User: The target is a TetR/AcrR family transcriptional regulator from Lactobacillaceae: MQVSQYQDLRVQRTINSIYDAFKRLICEKEYSKITVTELAKMAQINKKTFYRYYPTLDDLLIELQTRYSQAYLKEIGNLQYPRDLAKSVEAFFTYSATQGEAYDRITTCSVGSYVGIRQQMINEVMAKTWGQSQEFNQPQIARTN

The starting minibinder is: MSKEERLERIFDLLLEEAEPFLDYLDYERERNGKPPLSEEEYEEIFNEIERLGREVKKRMLRQ

Where do they meet?

Expert: The binder lays two helices across a mostly helical site. Binder I10, F11, L14, I49, L52, V56 and M60 cover a hydrophobic patch around target L85, V89, F92 and F93, while binder F21 and L25 reach target Y81, M126, W130 and F136. Binder R6, E17 and R59 form salt bridges with target D104, R118 and E90, respectively. All structures and binding effects here are computed and would need testing in the laboratory.

User: What does the binder replacement R9F do?

Expert: Predicted affinity is essentially unchanged, so the starting design remains the current lead. R9 has no stable partner, whereas F9 rests against target D104. Binder R6 also loses its hydrogen bond to the target A97 backbone, possibly offsetting the new contact.

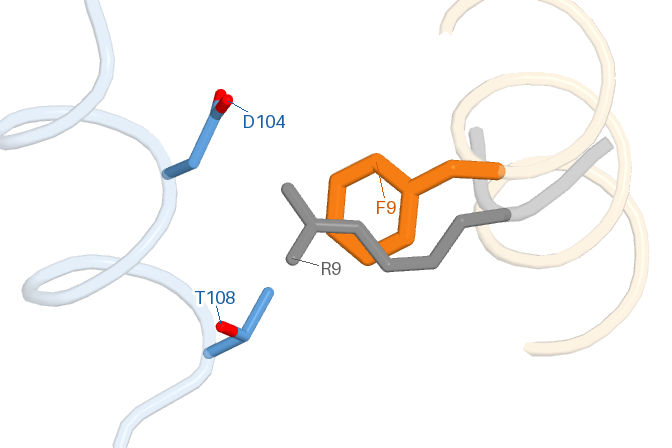
R9F, with the old side chain in gray, the new one in orange and target D104 and T108 in blue. Dashes in these pictures mark polar contacts in a single prediction; the text counts only contacts that most of the models share.

User: What about L14G/L25M/G53S?

Expert: This mutant is predicted to bind worse. G14 gives up leucine's packing against target V89 and F92, M25 trades target F136 for Y81, and S53 meets target F93. Binder I10, I49 and V56 also lose hydrophobic contacts. Poorer packing may be responsible, but the replacements cannot be separated here.

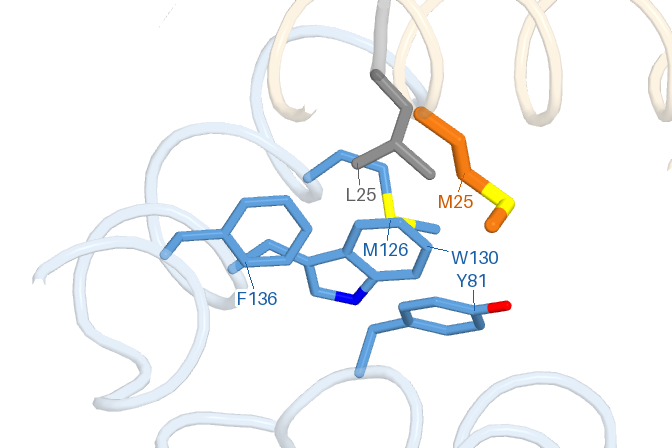
L25M among target Y81, M126, W130 and F136.

User: And G53S alone?

Expert: It is predicted to weaken binding. Serine, like glycine, only grazes target V89 and F93, and binder N32 loses touch with target F136. The local contacts offer no clear explanation.

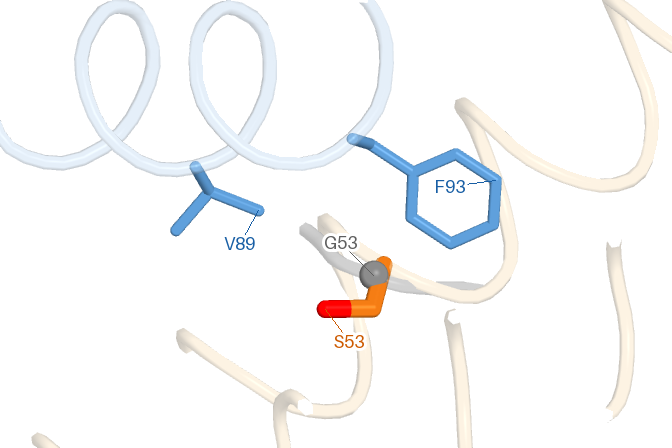
G53S beside target V89 and F93.

User: How does L14G/E17D/P20I fare?

Expert: It is predicted to stabilize the complex and becomes the current lead. In the first helix, P20 hardly reaches target Q119, whereas I20 lies against target R118, Q119 and I122. D17 preserves the salt bridge to target R118, while G14 sheds packing. Isoleucine offers more nonpolar surface and suits a helix better than proline, a plausible benefit, though no single replacement can take the credit.

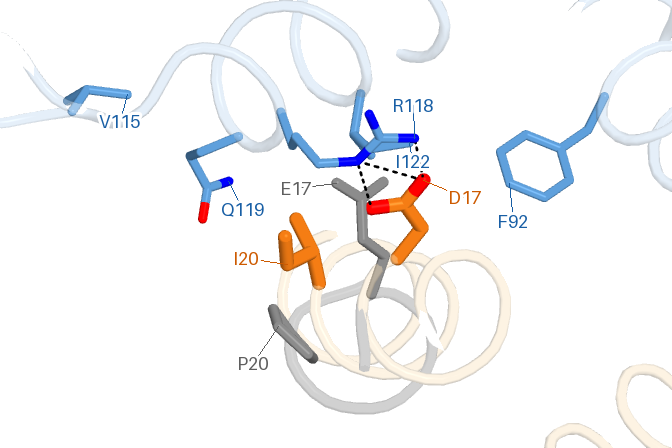
E17D and P20I with target F92, V115, R118, Q119 and I122.

User: What happens with R6K on that lead?

Expert: Predicted affinity increases, and K6 is carried forward. Lysine keeps hydrogen bonds to the backbone of target A97 and Q99 but drops those to S96 and G100. The salt bridge with target D104 passes to binder R9. Sharing these partners between two side chains may be more favorable than having arginine reach them all.

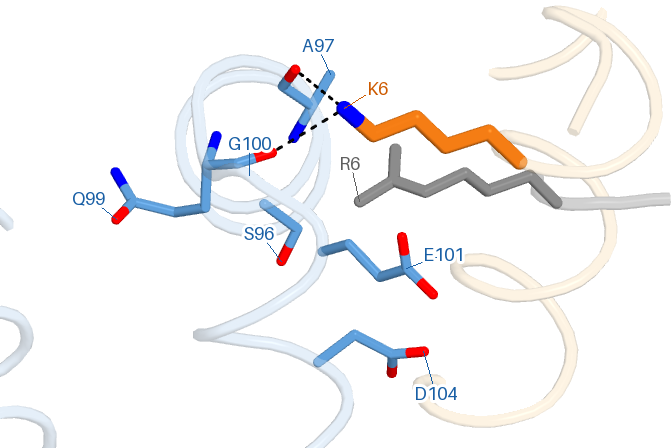
R6K near target S96, A97, Q99, G100 and D104.

User: And F46Y?

Expert: Predicted binding is about the same, so the current lead stands. Neither ring at this second-helix position engages the target consistently, which probably makes the added hydroxyl irrelevant.

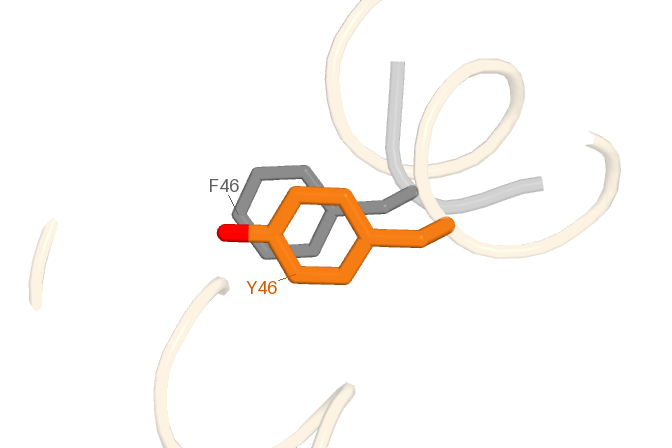
F46Y, with no target residue close enough to draw.

User: What does I49P do?

Expert: It is predicted to destabilize the complex severely. I49 covers target L85, whereas P49 meets target V89, and the binder moves, rearranging the polar contacts of its K6 and R9. Proline lacks the backbone NH used in helical hydrogen bonding, so it may distort the second helix.

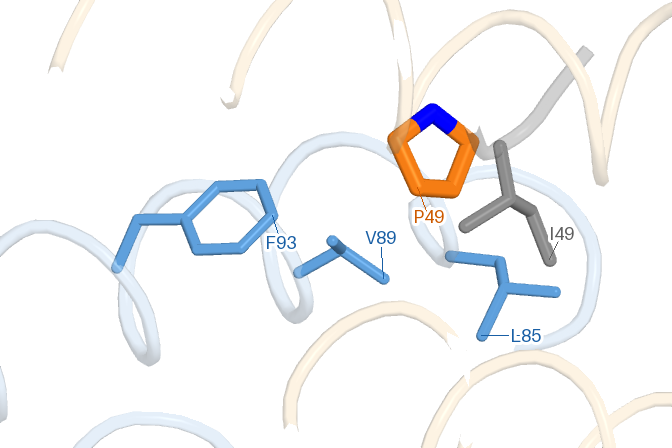
I49P with target L85, V89 and F93.

User: How about N32R?

Expert: It leaves predicted affinity much as it is and is not kept. At the end of the first helix, N32 contacts target F136 and I141. Arginine adds a hydrogen bond to the target F136 backbone but lets go of I141, perhaps an even trade.

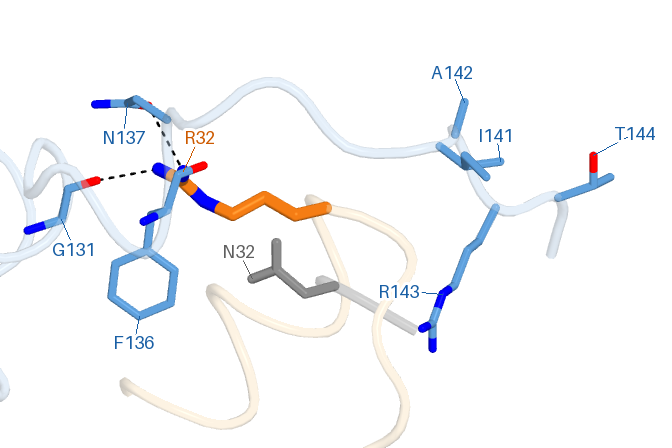
N32R near target F136, N137 and I141.

User: What does G53S do in the current lead?

Expert: Here it has no appreciable effect on predicted binding, and glycine stays. Serine now settles against target F93, which glycine only brushes. Its effect seems to depend on the surrounding sequence, but neither background shows a benefit.

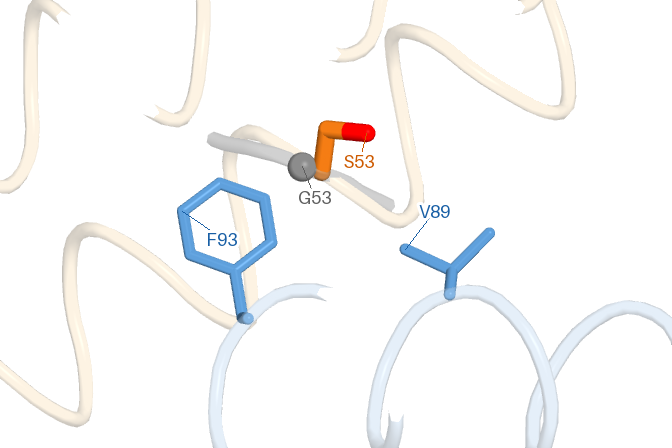
G53S next to target V89 and F93.

User: And K6N?

Expert: Predicted affinity decreases, so lysine stays. Asparagine loses the hydrogen bonds to the backbone of target A97 and Q99 and finds no lasting substitute. It is probably too short to reach them, and it lacks the positive charge that suits backbone carbonyls.

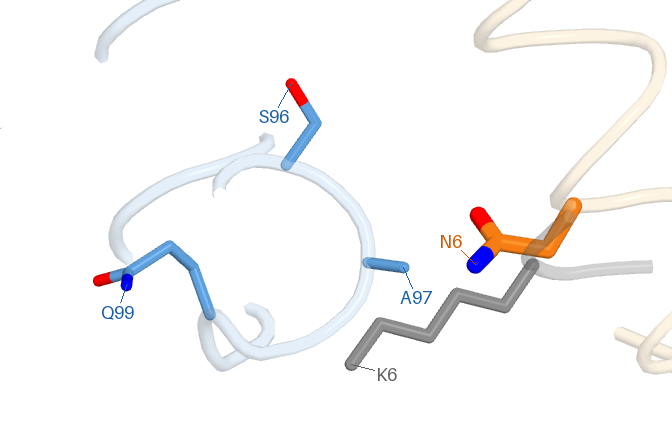
K6N with target S96, A97 and Q99.

User: What about K34S?

Expert: The mutant is predicted to bind about as well as the current lead and is set aside. K34, in the binder's connecting loop, only skims target N145, and serine has no regular partner, so there seems little to lose.

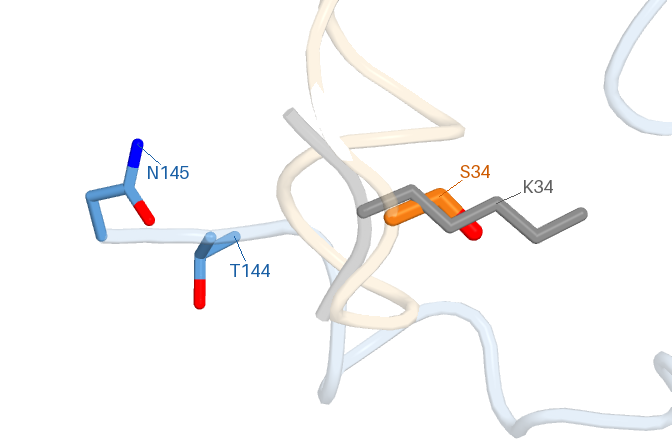
K34S near target T144 and N145.

User: How does N32G/K34H/M60F compare?

Expert: The combination is predicted to weaken binding and is dropped. F60 extends methionine's contact with target F93 to T94 and A97, but G32 abandons target F136 and I141, and H34 finds no partner. The binder also repositions, separating its R9 from target D104 and its L13 from target T108. Either the bulkier ring or the flexible glycine could contribute.

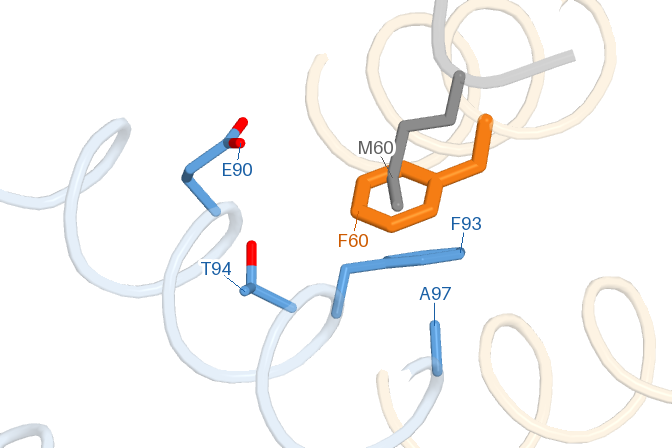
M60F against target E90, F93, T94 and A97.

User: And L13F?

Expert: This mutant is predicted to bind worse, so leucine stays. Both side chains reach target T108 from the first helix, and binder L25 even gains contact with target F136. The contacts do not explain the decline, though a rigid ring may fit less comfortably.

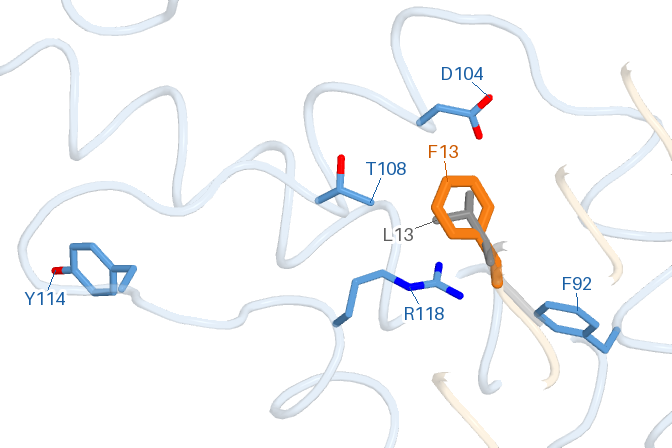
L13F among target F92, D104, T108, Y114 and R118.

User: What does R9F do in the current lead?

Expert: Here it is predicted to strengthen binding, and the mutant becomes the current lead. R9's salt bridge to target D104 and hydrogen bond to target T108 give way to a ring lying against D104. Binder K6 takes over the salt bridge while releasing target A97, and binder L25 gains target F136. Since R9F is neutral in the starting design, its benefit apparently depends on the intervening replacements, perhaps the nearby R6K.

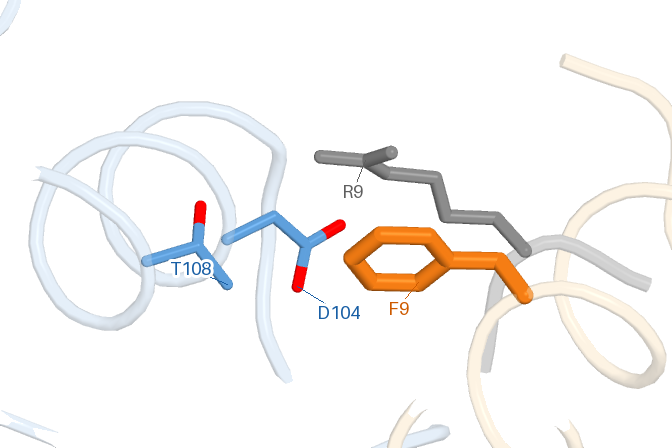
R9F beside target D104 and T108.

User: And N32R on this lead?

Expert: Predicted affinity holds level, and N32 stays. Asparagine now only grazes target F136, and arginine makes just glancing contacts with target W130, E135 and F136. Binder L25 loses target F136 at no evident cost.

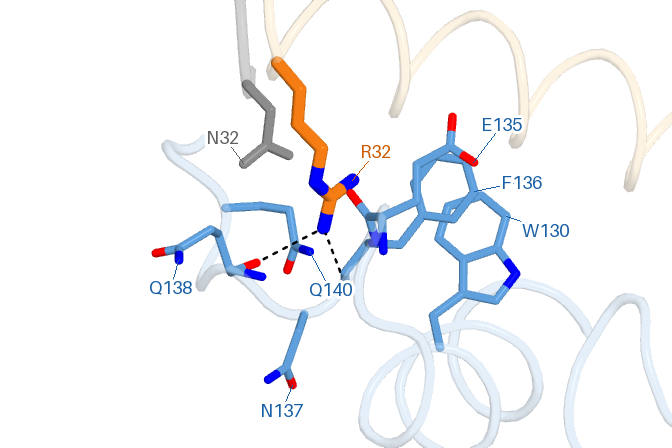
N32R near target W130, E135 and F136.

User: What about K57F?

Expert: The complex is predicted to be about equally stable, so the current lead is unchanged. Both side chains lean on target F93 from the second helix, suggesting that lysine's hydrocarbon stem already supplies the useful contact.

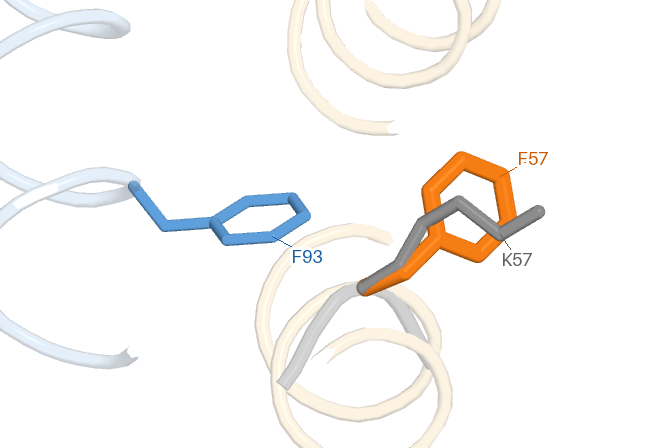
K57F beside target F93.

User: How does D17S fare?

Expert: It is predicted to destabilize the complex, so aspartate stays. D17 pairs with target R118 and contacts target I122, while serine scarcely reaches either. Binder E16 picks up a salt bridge to target R118, apparently without compensating, and binder F9 replaces L13 against target T108. A negative charge seems most useful at position 17 itself.

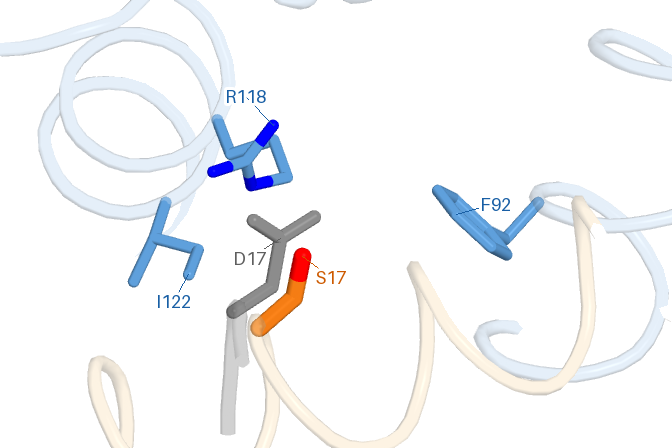
D17S with target F92, R118 and I122.

User: And R59N?

Expert: Predicted binding hardly changes, and R59 stays. Asparagine loses the second helix's salt bridge to target E90, and binder L25 slips off target F136. That charge pair may contribute little, as is common when water competes for both partners.

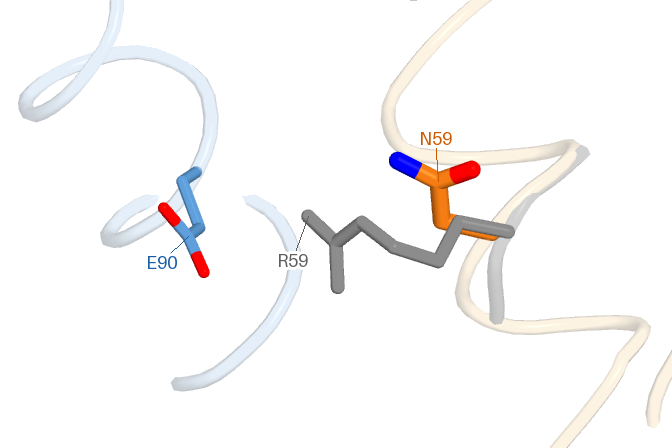
R59N near target E90.

User: Which design is best overall?

Expert: The R6K/R9F/L14G/E17D/P20I mutant, which is predicted to bind far better than the start and has a confidently modelled interface.

Its sequence is: MSKEEKLEFIFDLGLEDAEIFLDYLDYERERNGKPPLSEEEYEEIFNEIERLGREVKKRMLRQ

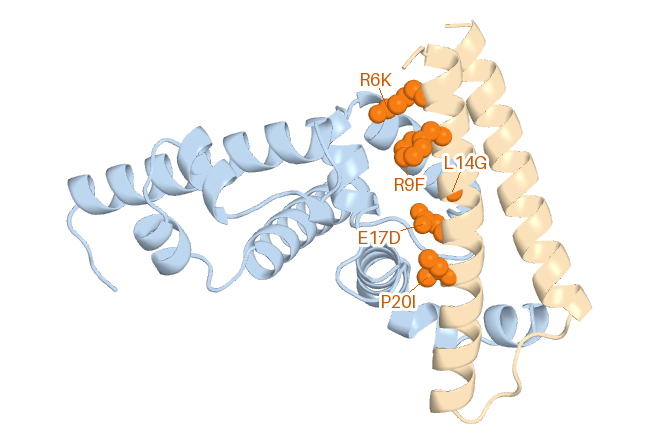
The whole final complex, with the target in pale blue, the binder in pale orange and side chains that differ from the start as orange spheres.

User: What does this target want from a binder?

Expert: The predictions favor a broad nonpolar face with a few well-placed charges. Binder I10, F11, I49, L52, V56 and M60 cover the patch around target L85, V89, F92 and F93. Binder F21, Y24 and L25 extend that face toward target Y81, M126 and F136. Most of these roles rest on modelled contacts alone.

On the first helix, the predictions favor lysine at 6, near target Q99 and D104, and an acidic residue at 17, facing target R118. They prefer leucine to phenylalanine at 13, and phenylalanine to arginine at 9 once the other retained replacements are present. Isoleucine at 20, against target R118, Q119 and I122, is supported only together with G14 and D17.

Single replacements at binder positions 32, 34, 46, 57 and 59 make little predicted difference. The predictions argue against short, neutral side chains at 6 and 17, against serine at 53, which is neutral at best, and most strongly against proline at 49.